# Nanobody swaps against a helix-hairpin-helix protein

The target is a helix-hairpin-helix DNA-binding motif class 1 domain-containing protein from unclassified Nitrospirota.

Target sequence: MTLFCLMVFSWFLAAPAGAADQAVSAKTKTEKINLNQATAAEISALPGLGEKKAEAIVAYRTQNGPFASAEDLLKVKGIGEKLLEKIKPMITVEVKGADLPKTAK

Starting nanobody, numbered sequentially along the chain: QVQLQESGGGLVQSGGSLRLSCAASRNISDFALIGWYRQAPGNQRELVASIGYNGRETYVDSVKGRFTISRDIAENTVYLQMNSLNPEDTAVYYCKGILIRGGSLLFYWGKGTQVTVSS

Predicted structure:
């Protein structure tokens, strides 16, 4: 009886996966990658973008200033309309990307 | 629900080594990107190293040649081997994962593990 109570107590106090601190470690919400702040590594997480395309995006904004719109990506070599349409819901160019620190790139 | 748990932090003397682990509650090959960030007191959280879906590793310049990121898919764990540590590496180290789900990005962070490098 005592061992059964201890096991039940342990499960009630912790999430099923022994979740000490695990409720803090997972944050589920829809995010966007800010093309004007993100690193090439982060940009390469987008579907259809490899290392070279992500580096080309970073090089473009370094040489030409920040993107004003998602459509400005068409000016980057290797980015066509089909790829842009695929990634457009996952990107932003706005400074309001509060979920990503502006200086954490 | 996705969970990331860091371990392996601690106190180490300058010139020493530590290996950080990030255990994930799901298959780590599903992440579009998984990697390590760090935050020193008073500073912003910064990228340290990451590994992409295809196994591509990236490193910030300040750790190149000293740190190595790796993964063990069978154990659902990502590692950061940190060599030649110096006091400037003192920070809380966080594991971050990015998933793509239904055309949207989902970001996950671990709680962090303290690394302290004494002179």

All structures and effects on binding described here are computed predictions, not measurements.

## Trial 1: L to A at position 33

In the binder's CDR1, L33 rests on the target's helical residues A41 and A45. Shortening it is predicted to be very harmful, so the starting design remains the baseline. The variant has no reliable placement on the target, perhaps because alanine cannot reach these small side chains.

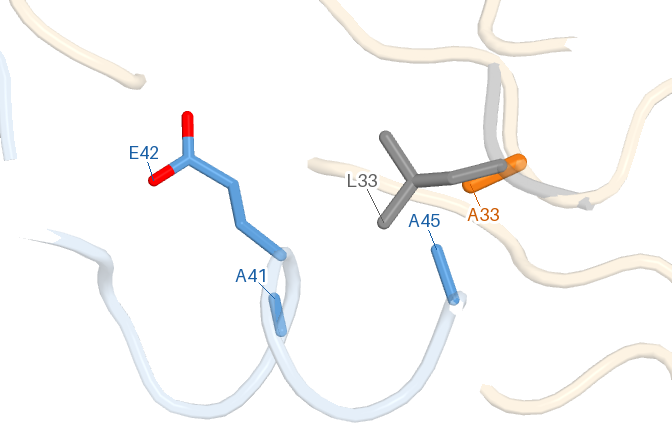
L to A at position 33, with the old side chain gray, the new one orange and target A41, E42 and A45 blue. In every panel, a dashed line is a polar contact in that particular model; the text counts only contacts that most of the models share.

## Trial 2: L to F at position 105, L to T at position 106

In CDR3, L105 forms a backbone hydrogen bond with target E31 and nestles among E31, K32, I33, L46 and M90. Its neighbour L106 touches target K29. The modelled interface deteriorates sharply, and both swaps are dropped. No dependable pose emerges. Phenylalanine may be too bulky, but its effect cannot be separated from threonine's.

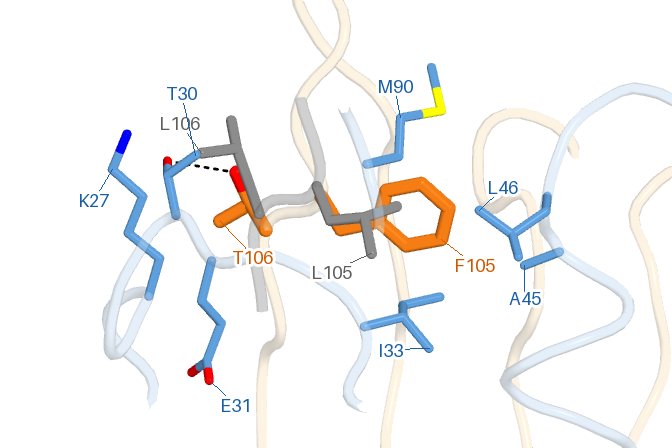
L to F at position 105 and L to T at position 106, with target E31, I33, L46 and M90.

## Trial 3: T to S at position 58, G to S at position 103

T58 in CDR2 lies against target A41, while G103 in CDR3 grazes target P89 and M90. The variant is a better predicted binder and becomes the baseline. In a shifted pose, S103 settles against P89, S58 only brushes A41, and L105 leaves target L46. A side chain facing the proline ring may help, though neither swap is tested alone.

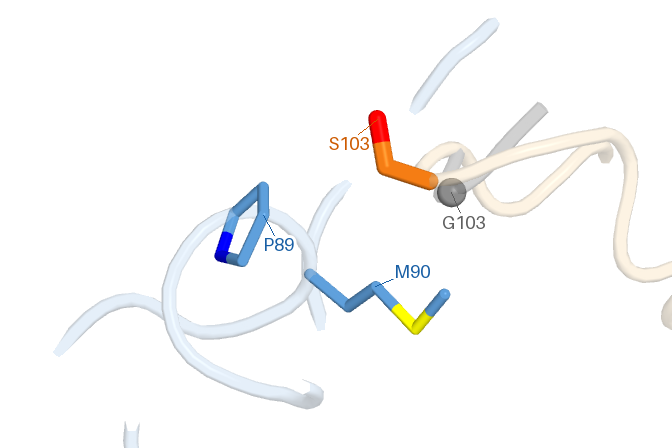
G to S at position 103, beside target P89 and M90.

## Trial 4: G to H at position 52

G52 in CDR2 has no lasting contact with the target. Histidine is predicted to be beneficial and is carried forward. It lightly touches target S44 and A45, while binder S104 gains target T30 and L105 regains target L46. The ring may fill empty space beside the helix.

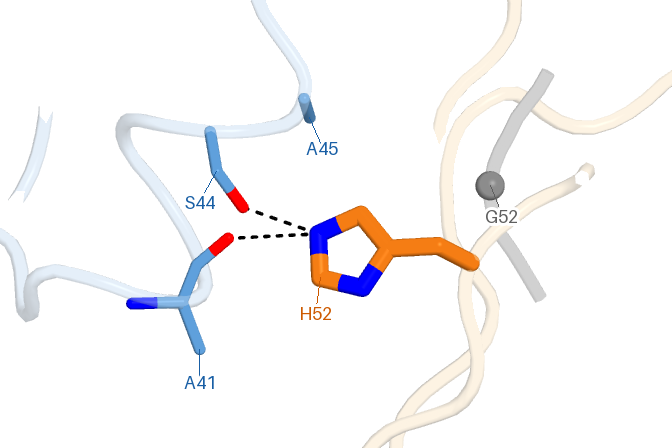
G to H at position 52, near target A41, S44 and A45.

## Trial 5: I to R at position 100, S to G at position 103

These CDR3 residues each lean on a target proline, I100 on P47 and S103 on P89. The pair is predicted to be deleterious, and the baseline stands. The pose shifts, with R100 keeping P47 and hydrogen-bonding to the backbone of target A45. G103 only skims P89 and, despite gains elsewhere, L105 loses target K32 and L46. Lost packing may outweigh the new bonds, and either swap could be responsible.

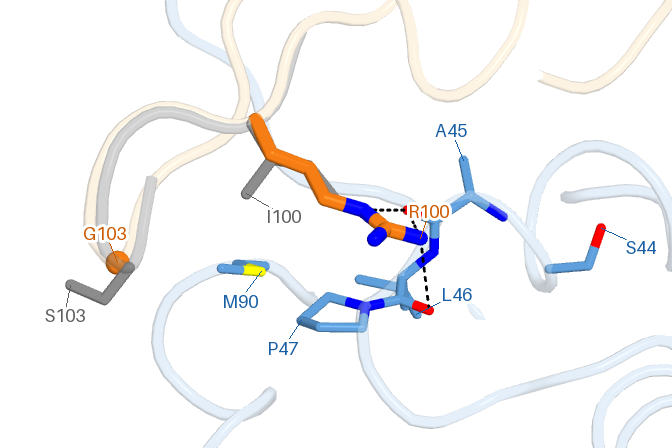
I to R at position 100 and S to G at position 103, with target A45, P47 and M90.

## Trial 6: K to G at position 96, I to F at position 100

K96 in CDR3 makes marginal contact with target E42, and I100 sits on target P47. The result is a far poorer predicted binder and is discarded. It finds no convincing pose. Glycine might loosen the loop's base and remove a favorable charge, or phenylalanine might crowd the proline.

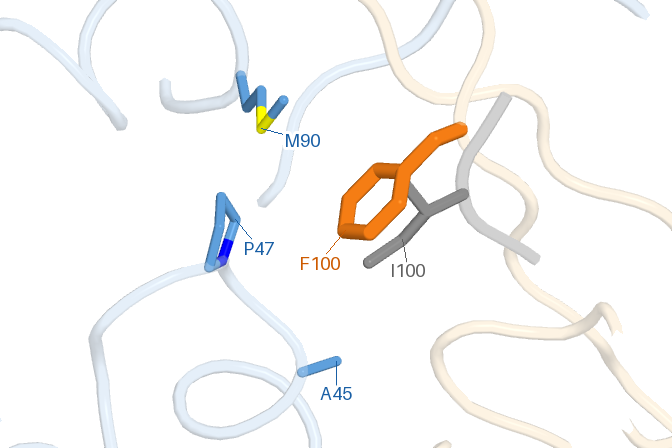
I to F at position 100, among target A45, P47 and M90.

## Trial 7: L to R at position 105

Binder L105 pairs with the backbone of target E31 and tucks against K32, I33, L46 and M90. With arginine, the modelled interface deteriorates severely, so leucine stays. The nanobody can no longer be placed with confidence, probably because a long, charged side chain suits this largely hydrophobic patch poorly.

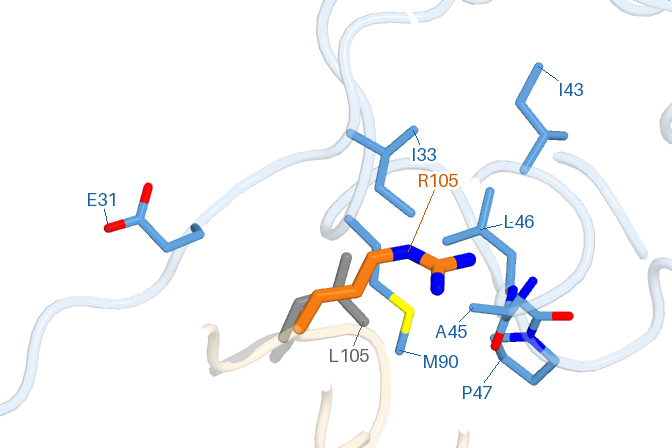
L to R at position 105, with target E31, I33, L46 and M90.

## Trial 8: R to E at position 101

R101 in CDR3 makes no consistent target contact. Reversing its charge is predicted to be neutral, and the baseline is unchanged. Glutamate does not engage the target either, which likely explains the tolerance. Binder S104 loses target T30 at no evident cost.

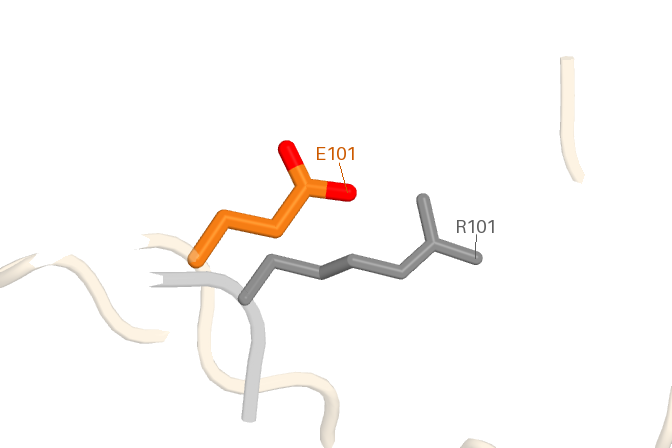
R to E at position 101, with no target residue near enough to draw.

## Trial 9: S to Q at position 103

Binder S103 rests against target P89. The swap is predicted to be harmless but brings no gain, so serine is retained. Q103 also meets P89, while S104 again loses target T30. The proline contact seems to accept polar side chains of different lengths.

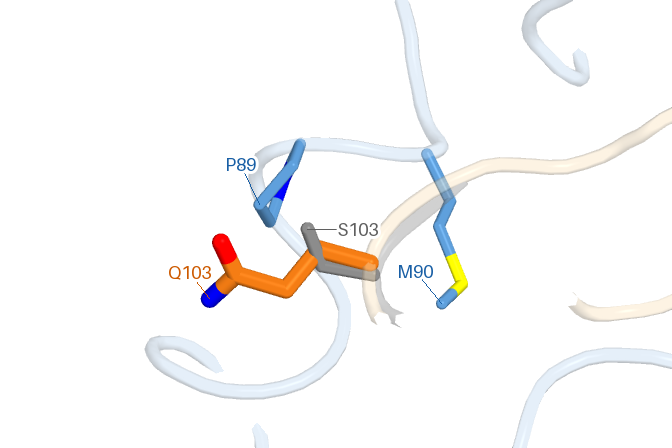
S to Q at position 103, next to target P89 and M90.

## Trial 10: S to N at position 104, F to Q at position 107

In CDR3, S104 touches target T30 and F107 lies along target E31. Together the swaps are predicted to be strongly deleterious, and neither is kept. Q107 still reaches E31, but N104 only grazes T30 and M90. L105 loses target K32 and L46, although other binder residues gain contacts. Losing the aromatic ring is a plausible cause, which this pair cannot isolate.

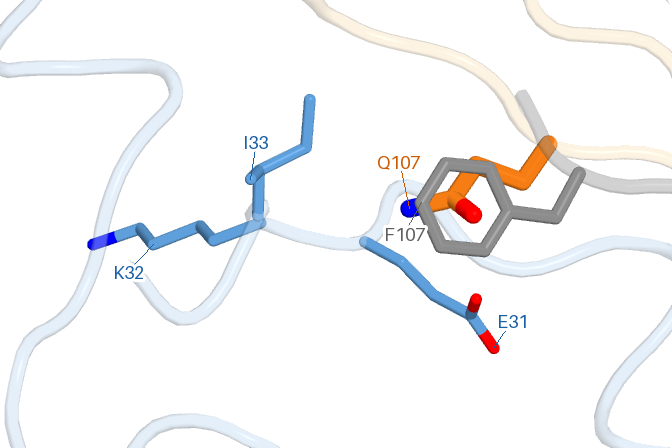
F to Q at position 107, with target E31, K32 and I33.

## Trial 11: F to N at position 107

Here F107, which covers target E31, changes alone. This gives a much poorer predicted binder, and the baseline holds. In a shifted pose, N107 keeps E31 and bonds to the backbone of target K29 through both its backbone and its side chain. These hydrogen bonds apparently cannot replace a broad, nonpolar ring.

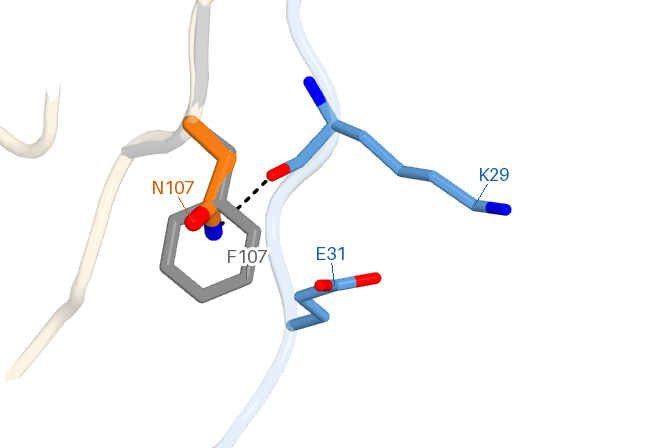
F to N at position 107, beside target K29 and E31.

## Trial 12: H to I at position 52, G to I at position 102

H52 brushes target S44 and A45, and G102 in CDR3 just reaches target M90. The combination is predicted to be very harmful and is set aside. I52 presses on S44, I102 has no stable partner, and binder S104 and L105 lose target T30 and K32, respectively. The loop may need glycine's flexibility, or position 52 may need histidine's polar ring.

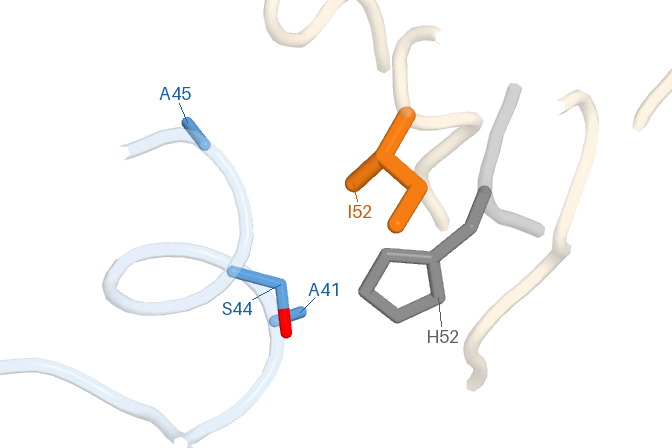
H to I at position 52, near target A41, S44 and A45.

## Trial 13: Y to S at position 53

Y53 in CDR2 has no persistent contact with the target. The modelled interface improves, and serine joins the baseline. S53 makes no regular contact either, so the contacts do not explain the gain.

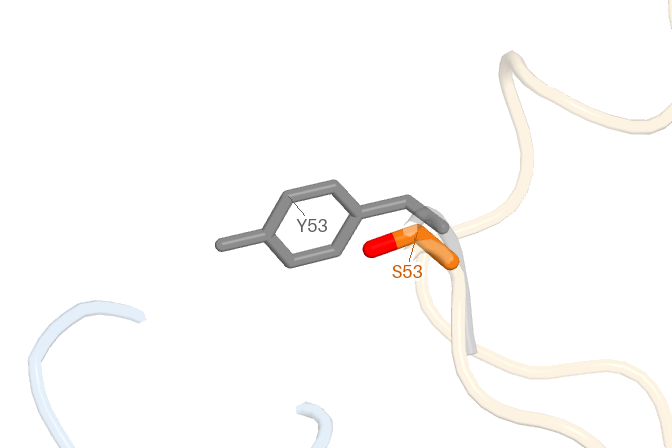
Y to S at position 53, with no target residue in drawing range.

## Trial 14: I to F at position 98

I98 in CDR3 sits against target A45. Phenylalanine is predicted to be helpful and is adopted. F98 spans target I33, E42 and A45. Binder L33 gains target A45 and I100 gains target M90, while L105 gives up target L46. The larger ring probably fills the space between the target's loop and helix more fully.

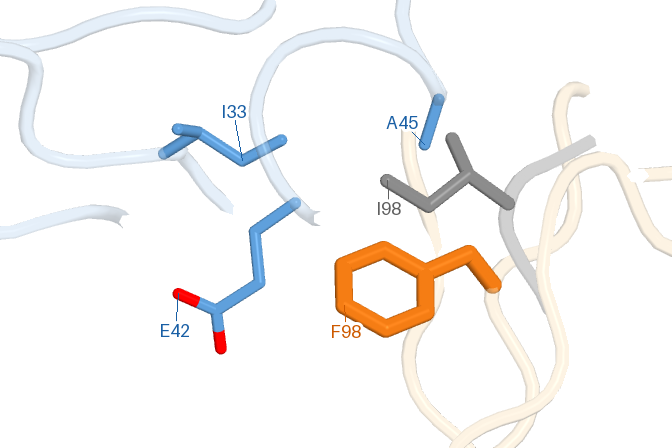
I to F at position 98, with target I33, E42 and A45.

## Trial 15: L to Y at position 105

L105 still holds its backbone bond to target E31 and contacts E31, K32, I33 and M90. Tyrosine is predicted to be highly deleterious, leaving the baseline as it is. No trustworthy pose results. As with phenylalanine and arginine, the side chain may be too large for the site.

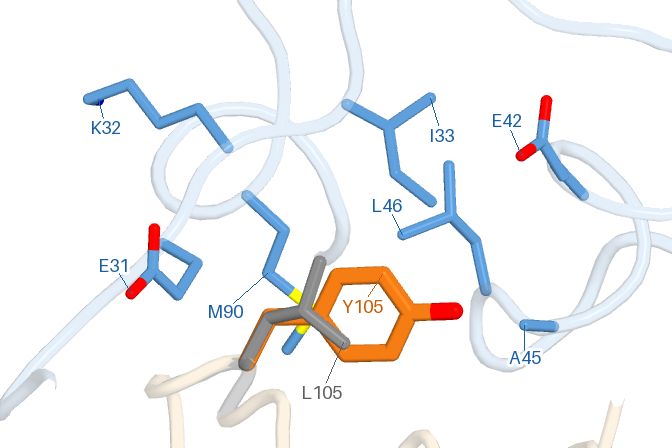
L to Y at position 105, among target E31, K32, I33 and M90.

## Trial 16: L to Q at position 33

Binder L33 now leans on target A45. The modelled interface deteriorates with glutamine, so leucine remains. Q33 keeps A45 and adds a hydrogen bond to the backbone of target A41. Taken with the larger loss for alanine, this suggests that both reach and hydrophobicity matter here.

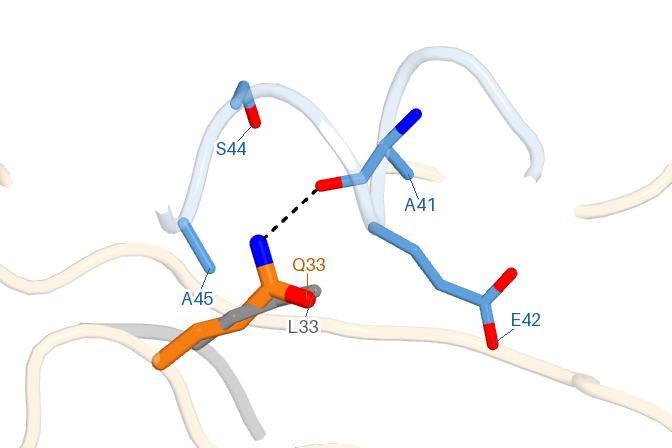
L to Q at position 33, with target A41, E42, S44 and A45.

## The final design

The best design comes from trial 14 and is a far better predicted binder than the start, with a confidently modelled interface. It carries G to H at position 52, Y to S at position 53, T to S at position 58, I to F at position 98 and G to S at position 103.

Final sequence: QVQLQESGGGLVQSGGSLRLSCAASRNISDFALIGWYRQAPGNQRELVASIHSNGRESYVDSVKGRFTISRDIAENTVYLQMNSLNPEDTAVYYCKGFLIRGSSLLFYWGKGTQVTVSS

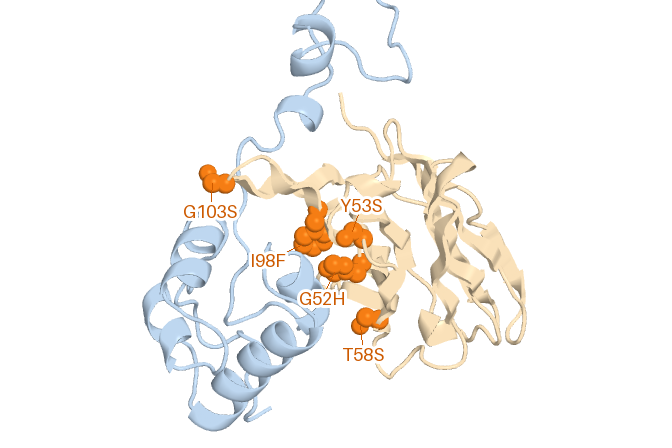
The final complex, with the target pale blue, the binder pale orange and the changed side chains as orange spheres.

## What this target wants from a binder

The predictions favor closely fitted hydrophobic side chains in CDR3. Leucine at position 105 lies against target K32, I33 and M90 while its backbone bonds to E31. Phenylalanine suits position 98, over target I33, E42 and A45, and position 107, over target E31 and I33. In CDR1, leucine is preferred at position 33, facing target A45. Binder I100 and L106 add packing on target M90 and K29, respectively, but are only tested in paired swaps.

Polar residues complete the modelled interface. In the final design, H52 hydrogen-bonds to the backbone of target S44, and S103 meets target P89, where glutamine does about as well. Binder Y37 hydrogen-bonds to target E42, and R56 forms a salt bridge with target E51, though neither is varied. Away from the contacts, serine is favored over tyrosine at position 53, and position 101 tolerates either charge.

The predictions argue against larger or charged residues at position 105, polar amides at position 107, and small or polar residues at position 33. Every variant that gains a hydrogen bond by replacing a hydrophobic contact residue is a poorer predicted binder.